Interviewer: The target is a NADAR domain-containing protein from Magnetococcus marinus.

Target sequence: MKCVSRFLLLCFANPIPIPLDPTMVALLPPIWYSCFSNFSDHPFELDGKLWFTVEHYFQAAKFADPQQRARIYACPSPMTAALMGKDRSIPIRADWDAIKLDVMRQALNAKFDTHQQIHDFLQATHPYPLLNYTAFDPFWGQDKRGHGQNQLGKLLMERRSRML

Starting minibinder sequence: MEELNEESIKKVAEELVKEFKKNGEAEVELKAGDGTVRLSLERKDGYHFLDAFMPNVDDEDEKLVLKLLTQIFKEKKK

Co-folded model of the target and the binder:
Amino acid sequence: MKCVSRFLLLCFANPIPIPLDPTMVALLPPIWYSCFSNFSDHPFELDGKLWFTVEHYFQAAKFADPQQRARIYACPSPMTAALMGKDRSIPIRADWDAIKLDVMRQALNAKFDTHQQIHDFLQATHPYPLLNYTAFDPFWGQDKRGHGQNQLGKLLMERRSRML
Amino acid sequence: MEELNEESIKKVAEELVKEFKKNGEAEVELKAGDGTVRLSLERKDGYHFLDAFMPNVDDEDEKLVLKLLTQIFKEKKK
């Protein structure tokens, strides 16, 4: 078919401007995240632990050092987990690039296995393409010009298809 | 302002998608408990954007919003 329309699903609870003054951050309402985001508040059990978010699990999995894994596991927000996962003063696993897709797949499966309402929503998006729409992450996302691999969107669509 | 509840979900989804199919864009503002939900659906850059802005909406009412979003996709498939 010659349909050129593609679907981008963005569920933003509260799109609030980022303040320029760091001391004002505590005055803003909480930022809500789409249920497809790795930052969403949908905890799940995996590897014998209860993880706050997919982002906590994904970033902790980068490290063989059990102290760094424990620090990321216990940190209070997925943003902190993401920052700690970028910290190169502690080496990440040499095989990280080879396993990161499987790590993400395991986390997403556990999340959607745990939370029936977001599982049902993911199913309802069939057959629309899902796009992790961002200019800042060419592996996990894709920008408005179509640049990027959209690997997060692909994993979500892979999960969605297992129940068809 | 129409109230979001189990009874209104189907009607709201039907009206939003009907307007979207007609105009390439639609939005609705709903009362959800003490909070407000604004949904917008638009065709832009070859994609369909679904945006939600939900000030003062609690966890229970977020579940209603997710049911509404699910219903919106059901209506789009018709």

Designer: Every structure here is a computed model of binder and target, so the binding outcomes are predictions rather than measurements.

Interviewer: Take D51->Q, in the binder's third strand, where the aspartate only grazes target L10 and F12. Summarise the consequence for binding.

Designer: Predicted binding is essentially unaltered. The binder shifts, setting Q51 against target L9. Its A52 and M54 gain backbone hydrogen bonds to target L8 and R6, while its H48 loses one to R6. These exchanges may cancel out. The starting design remains the parent, the best so far, on which each variant is built.

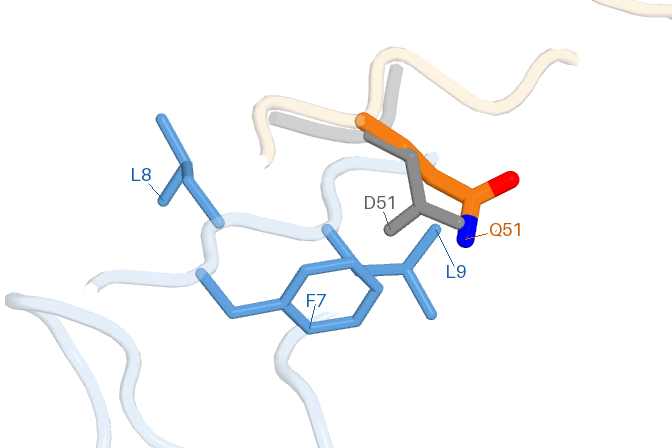
D51->Q near target F7, L8 and L9, with the parent overlaid on the new pose, the old side chain gray, the new one orange and target residues blue. Here and below, any dashes link polar atoms that lie close in one sampled model; some don't hold up in repeat predictions, and the text doesn't count them.

Interviewer: Binder T70, in the second helix, lightly brushes target F121 and A124. Any binding benefit from T70->Y?

Designer: None. It's a severe predicted liability, and the variant has no reliable placement on the target. A tyrosine ring is probably too bulky for the space there.

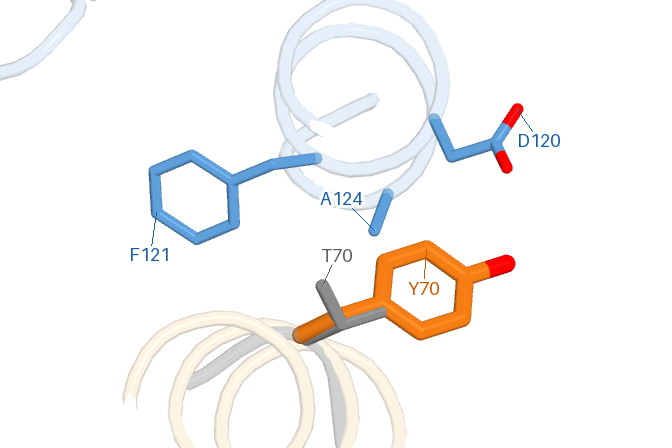
T70->Y laid onto the parent's pose, beside target D120, F121 and A124.

Interviewer: Binder R43, in the second strand, has no consistent contact with the target. True or false: R43->M would boost affinity.

Designer: False; predicted affinity stays about level. The pose moves, but methionine finds no lasting partner either, which may be why it matters so little.

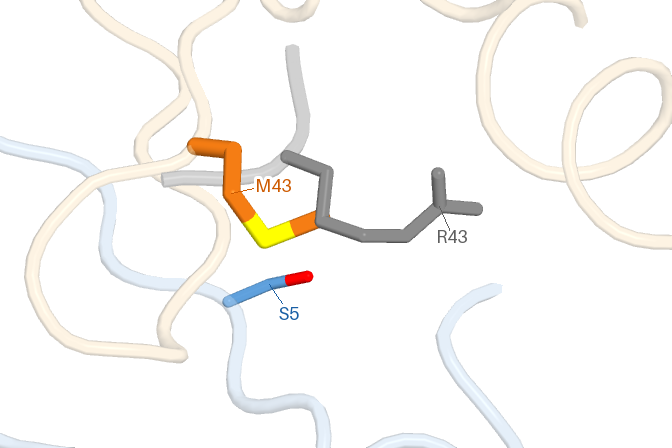
R43->M, shown with target S5.

Interviewer: Binder L66, in the second helix, rests against target Q117. What is the binding consequence of L66->D?

Designer: Greatly reduced binding is predicted, with no dependable pose. Target I118 and F121 lie nearby, and burying a short, charged side chain among such nonpolar groups is likely to be costly.

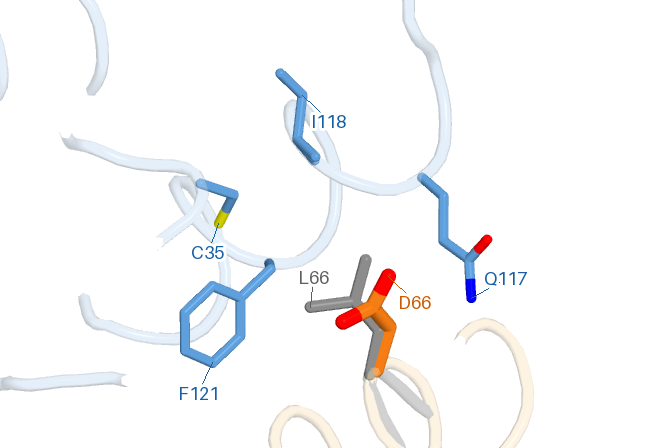
L66->D placed in the parent's pose, with target C35, Q117, I118 and F121.

Interviewer: In the third strand, binder H48 touches target S5 and makes backbone hydrogen bonds with target R6 and L8. Any benefit from H48->L?

Designer: No predicted benefit, no harm. The binder repositions, and its leucine just skims target L9 and C11. The histidine side chain appears dispensable. The parent is still the starting design.

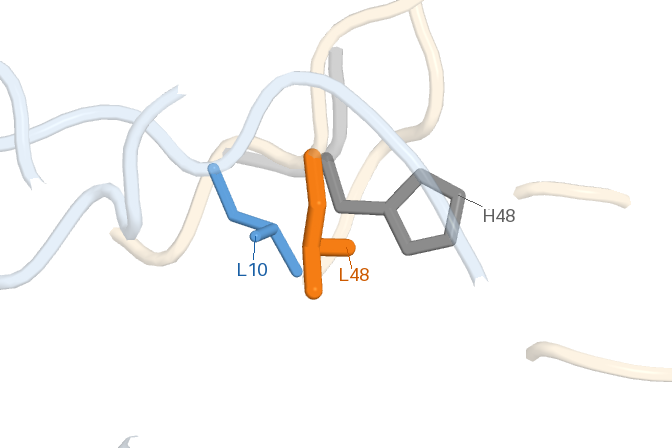
H48->L near target L10, with the parent superimposed on the new pose.

Interviewer: Back to binder L66 and its contact with target Q117. True or false: L66->Y would raise affinity.

Designer: True, predicted affinity goes up, and this becomes the parent. In a shifted pose, tyrosine lies against target C35, I118 and F121. Its ring seems to cover a nonpolar patch that leucine underuses and aspartate suits poorly. Binder D45 also gains a hydrogen bond to target Y133, and binder Y47 packs against that ring, though binder H48 loses its backbone bond to target R6.

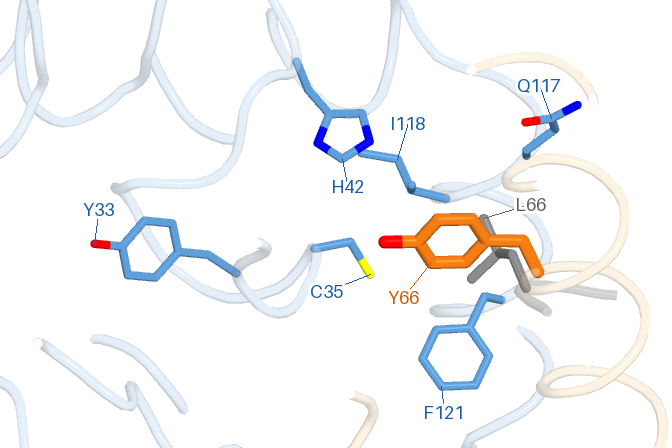
L66->Y among target Y33, C35, H42, Q117, I118 and F121.

Interviewer: Binder T70 now sits against target A124. Sum up what T70->V does to binding.

Designer: Predicted binding is greatly enhanced, and the mutation is carried forward. Valine contacts both F121 and A124 on the target. It is about threonine's size, with a methyl replacing the hydroxyl, so it probably fits the same tight space without the cost of burying a polar group.

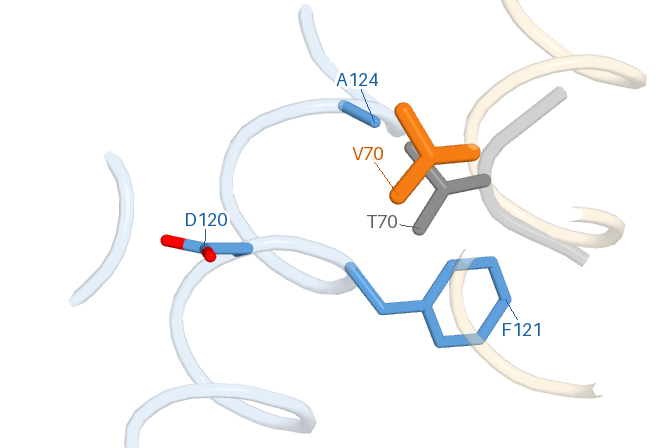
T70->V beside target D120, F121 and A124.

Interviewer: In the binder's third strand, Y47 contacts target L131 and Y133, H48 contacts target L8, and A52 has no regular partner. Any benefit from Y47->I + H48->M + A52->V?

Designer: Yes, a predicted benefit, and all three join the parent. Binder I47 and M48 keep their predecessors' partners, while V52 reaches target W32. Extra nonpolar packing could explain the gain, but no single mutation can take the credit.

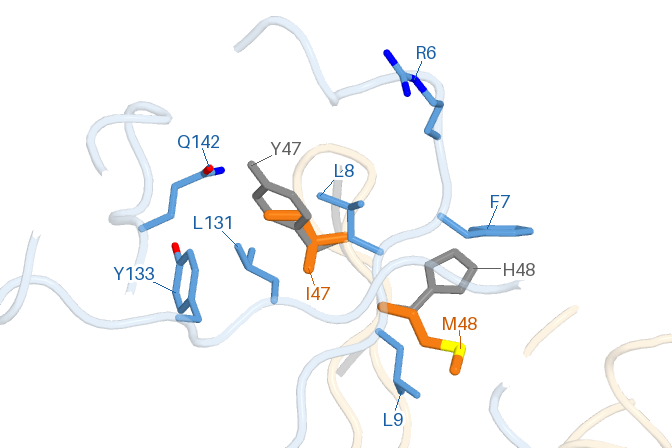
Y47->I + H48->M, with target residues including L8, L131 and Y133.

Interviewer: Binder F73, in the second helix, nestles among target F121, A124, T125 and Y128. True or false: F73->M would strengthen binding.

Designer: False; modelled affinity holds roughly steady. As the pose adjusts, methionine keeps those partners and adds target L9, and binder V70 picks up target D120. A long, flexible, nonpolar chain can apparently stand in for the ring. The parent keeps F73.

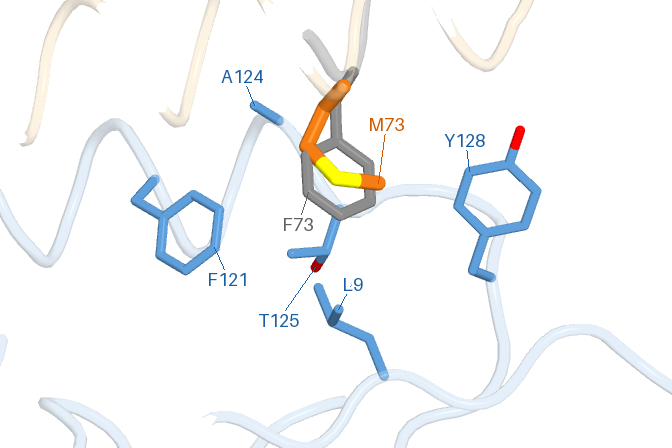
F73->M amid target L9, F121, A124, T125 and Y128.

Interviewer: Binder V70 presses against target F121 and A124. Summarise the effect of V70->R.

Designer: Reduced binding is predicted. Arginine keeps both partners and reaches target D120, but the binder shifts and its M54 leaves target W32. Even with an aspartate nearby, a long, charged chain seems less suited to this snug spot than valine.

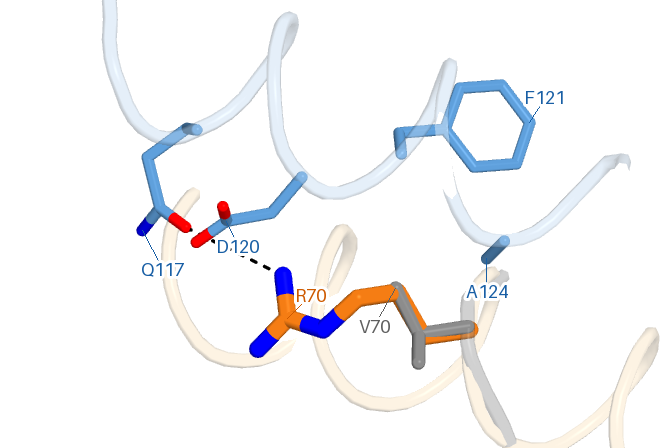
V70->R next to target Q117, D120, F121 and A124.

Interviewer: Binder D51 grazes target F12 and N14, binder V52 meets target W32, and binder L69 leans on target F121. Any benefit from D51->E + V52->A + L69->E?

Designer: None. The set is a major predicted liability, leaving no trustworthy pose. Putting a charge against target F121 is a plausible cause, as is trimming the side chain that meets W32, but the mutations' effects can't be separated.

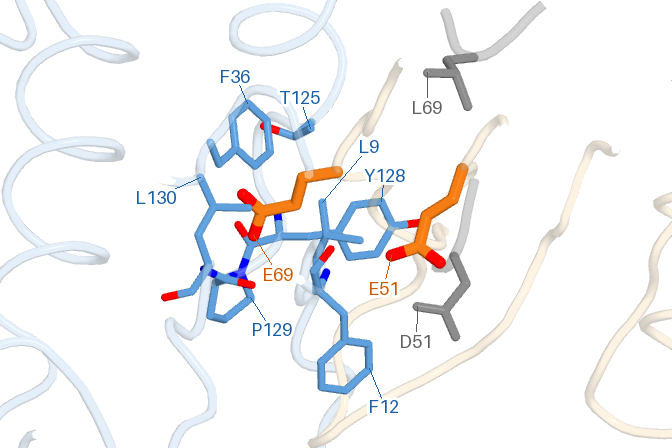
L69->E + D51->E laid onto the parent's pose, with target residues including L9, F12, F36 and Y128.

Interviewer: Consider binder D51 alone, with its faint contacts to target F12 and N14. True or false: D51->N would boost affinity.

Designer: False; computed affinity hardly changes. The pose moves, and asparagine only brushes target F7. As with glutamine earlier, removing the charge has little effect, suggesting that this side chain contributes little.

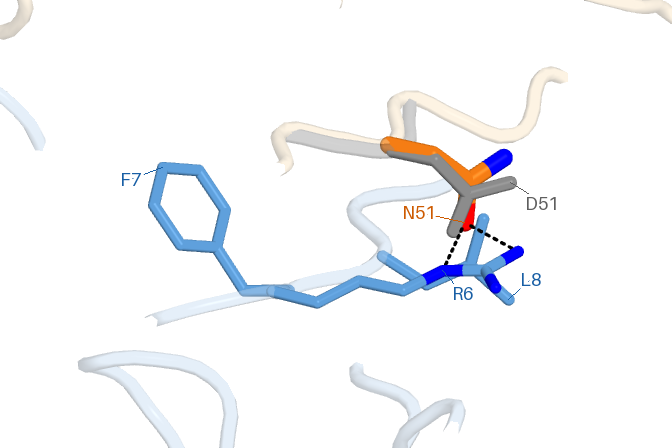
D51->N near target R6, F7 and L8, with the parent overlaid on the new pose.

Interviewer: Binder R43 has no stable partner, binder M54 sits in a loop against target W32, and binder K63 meets target Q117. What does R43->F + M54->V + K63->Y do to binding?

Designer: It leaves predicted binding much the same, so the parent stands. Binder F43 also lacks a stable partner, V54 still meets target W32, and Y63 only skims target Q117. Added rings seem to offer little without a surface to settle on.

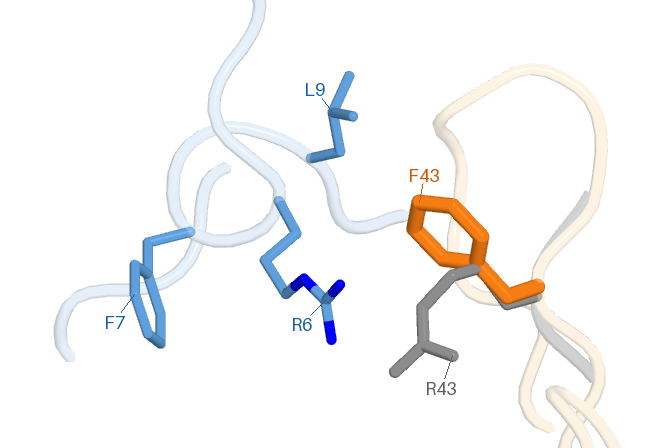
R43->F, shown with target R6, F7 and L9.

Interviewer: Binder K21, in the first helix, makes no sustained target contact. Any benefit from K21->R?

Designer: Neither benefit nor harm is predicted. Arginine keeps the charge and likewise stays off the interface. The pose does shift, parting binder M54 from target W32, which the contacts at position 21 don't explain.

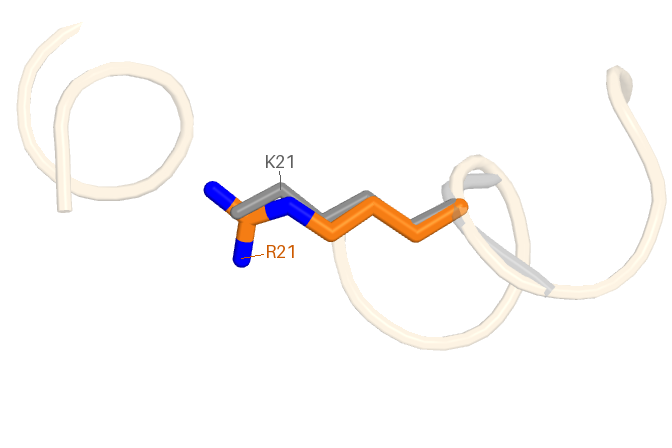
K21->R with the parent superimposed on the new pose, and no target residue near enough to draw.

Interviewer: In the parent, binder M54 still rests on target W32. True or false: M54->E would improve affinity.

Designer: False; expected affinity stays about level. Glutamate gives up W32 and just grazes target K2, while the repositioned binder brings its M48 against target F12. Either the loop contact is minor or the new packing compensates.

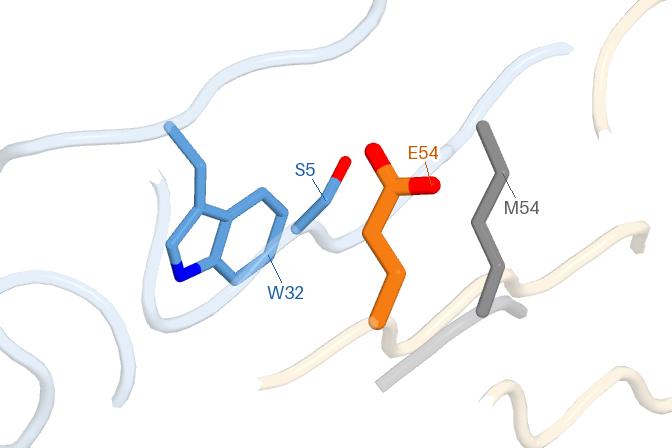
M54->E with target S5 and W32.

Interviewer: Binder E62, in the second helix, has only a glancing contact with target W32. Summarise the consequence of E62->Y.

Designer: Weaker predicted binding. Tyrosine hydrogen-bonds to target H42, and in the altered pose binder K76 bonds to target Y128 and binder V70 reaches target D120. Binder M54 loses target W32, but that loss is tolerated in other variants, so the contacts don't explain the decline.

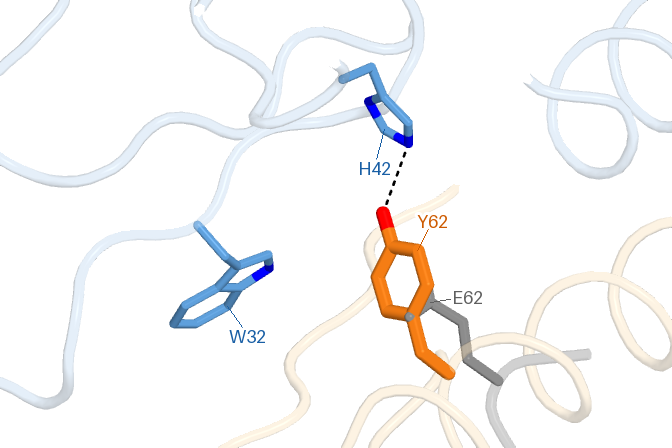
E62->Y beside target W32 and H42.

Interviewer: Binder F73 still lies among target F121, A124, T125 and Y128. Any benefit from F73->Q?

Designer: None. The predicted loss is large, and no convincing bound arrangement emerges. Glutamine is close in size to the tolerated methionine, so its polar amide is the likely problem in this mostly nonpolar site.

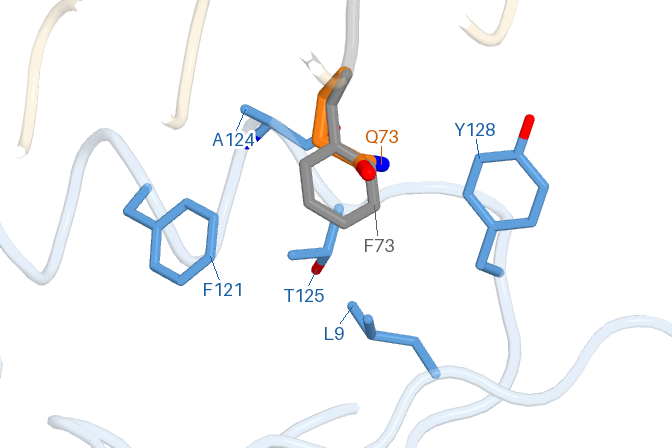
F73->Q placed in the parent's pose, with target L9, F121, A124, T125 and Y128.

Interviewer: Binder V52 touches target W32, binder V70 touches target F121 and A124, and binder F73 shares that pair along with target T125 and Y128. True or false: V52->I + V70->I + F73->I would boost affinity.

Designer: False; predicted affinity goes down. In a shifted pose, binder I52 has no consistent partner, I70 adds target D120, and I73 retains only target Y128. All three remain nonpolar, so shape is the likelier issue, though the blame can't be assigned to one mutation.

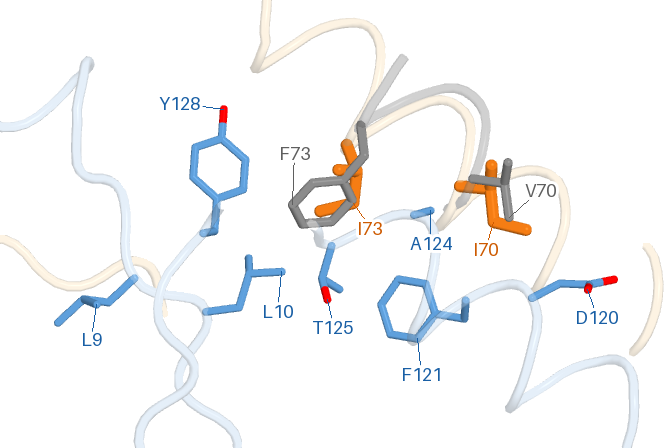
F73->I + V70->I, with target residues including D120, F121, A124, T125 and Y128.

Interviewer: Which design comes out best overall?

Designer: The one carrying Y47->I + H48->M + A52->V + L66->Y + T70->V. It is predicted to bind far better than the start, with a confidently modelled interface.

Its sequence: MEELNEESIKKVAEELVKEFKKNGEAEVELKAGDGTVRLSLERKDGIMFLDVFMPNVDDEDEKLVYKLLVQIFKEKKK

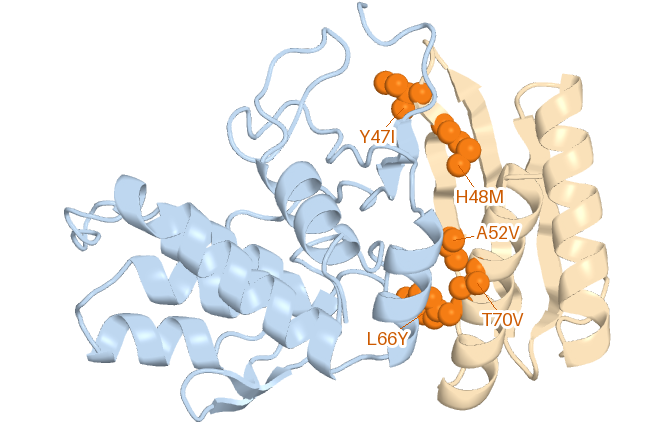
The whole final complex, with the target pale blue, the binder pale orange and side chains that differ from the start as orange spheres.

Interviewer: What does this target want from a binder?

Designer: The predictions favor a mostly nonpolar face on the binder's second helix, fitted around target F121. At binder position 66, they favor tyrosine, spanning target C35, Q117, I118 and F121. At 70, they favor compact valine against target F121 and A124, and at 73, phenylalanine or methionine, reaching on to target T125 and Y128. Binder L69 also meets target F121, though no variant isolates its contribution. At the helix's end, binder K76 and K77 lie against target Y128, and K77 hydrogen-bonds to the backbone of target A124 and H126.

The binder's third strand adds nonpolar packing, with I47 on target L131 and Y133, M48 on target L8, F49 on target Y133 and V52 on target W32. Binder positions 21, 43 and 54 appear permissive, and 51 accepts either amide.

The predictions argue against aspartate at binder position 66, tyrosine or arginine at 70, glutamine at 73, and tyrosine at 62 despite its hydrogen bond. Across the helix's central contacts, they favor side chains that match both the nonpolar surface and the room available.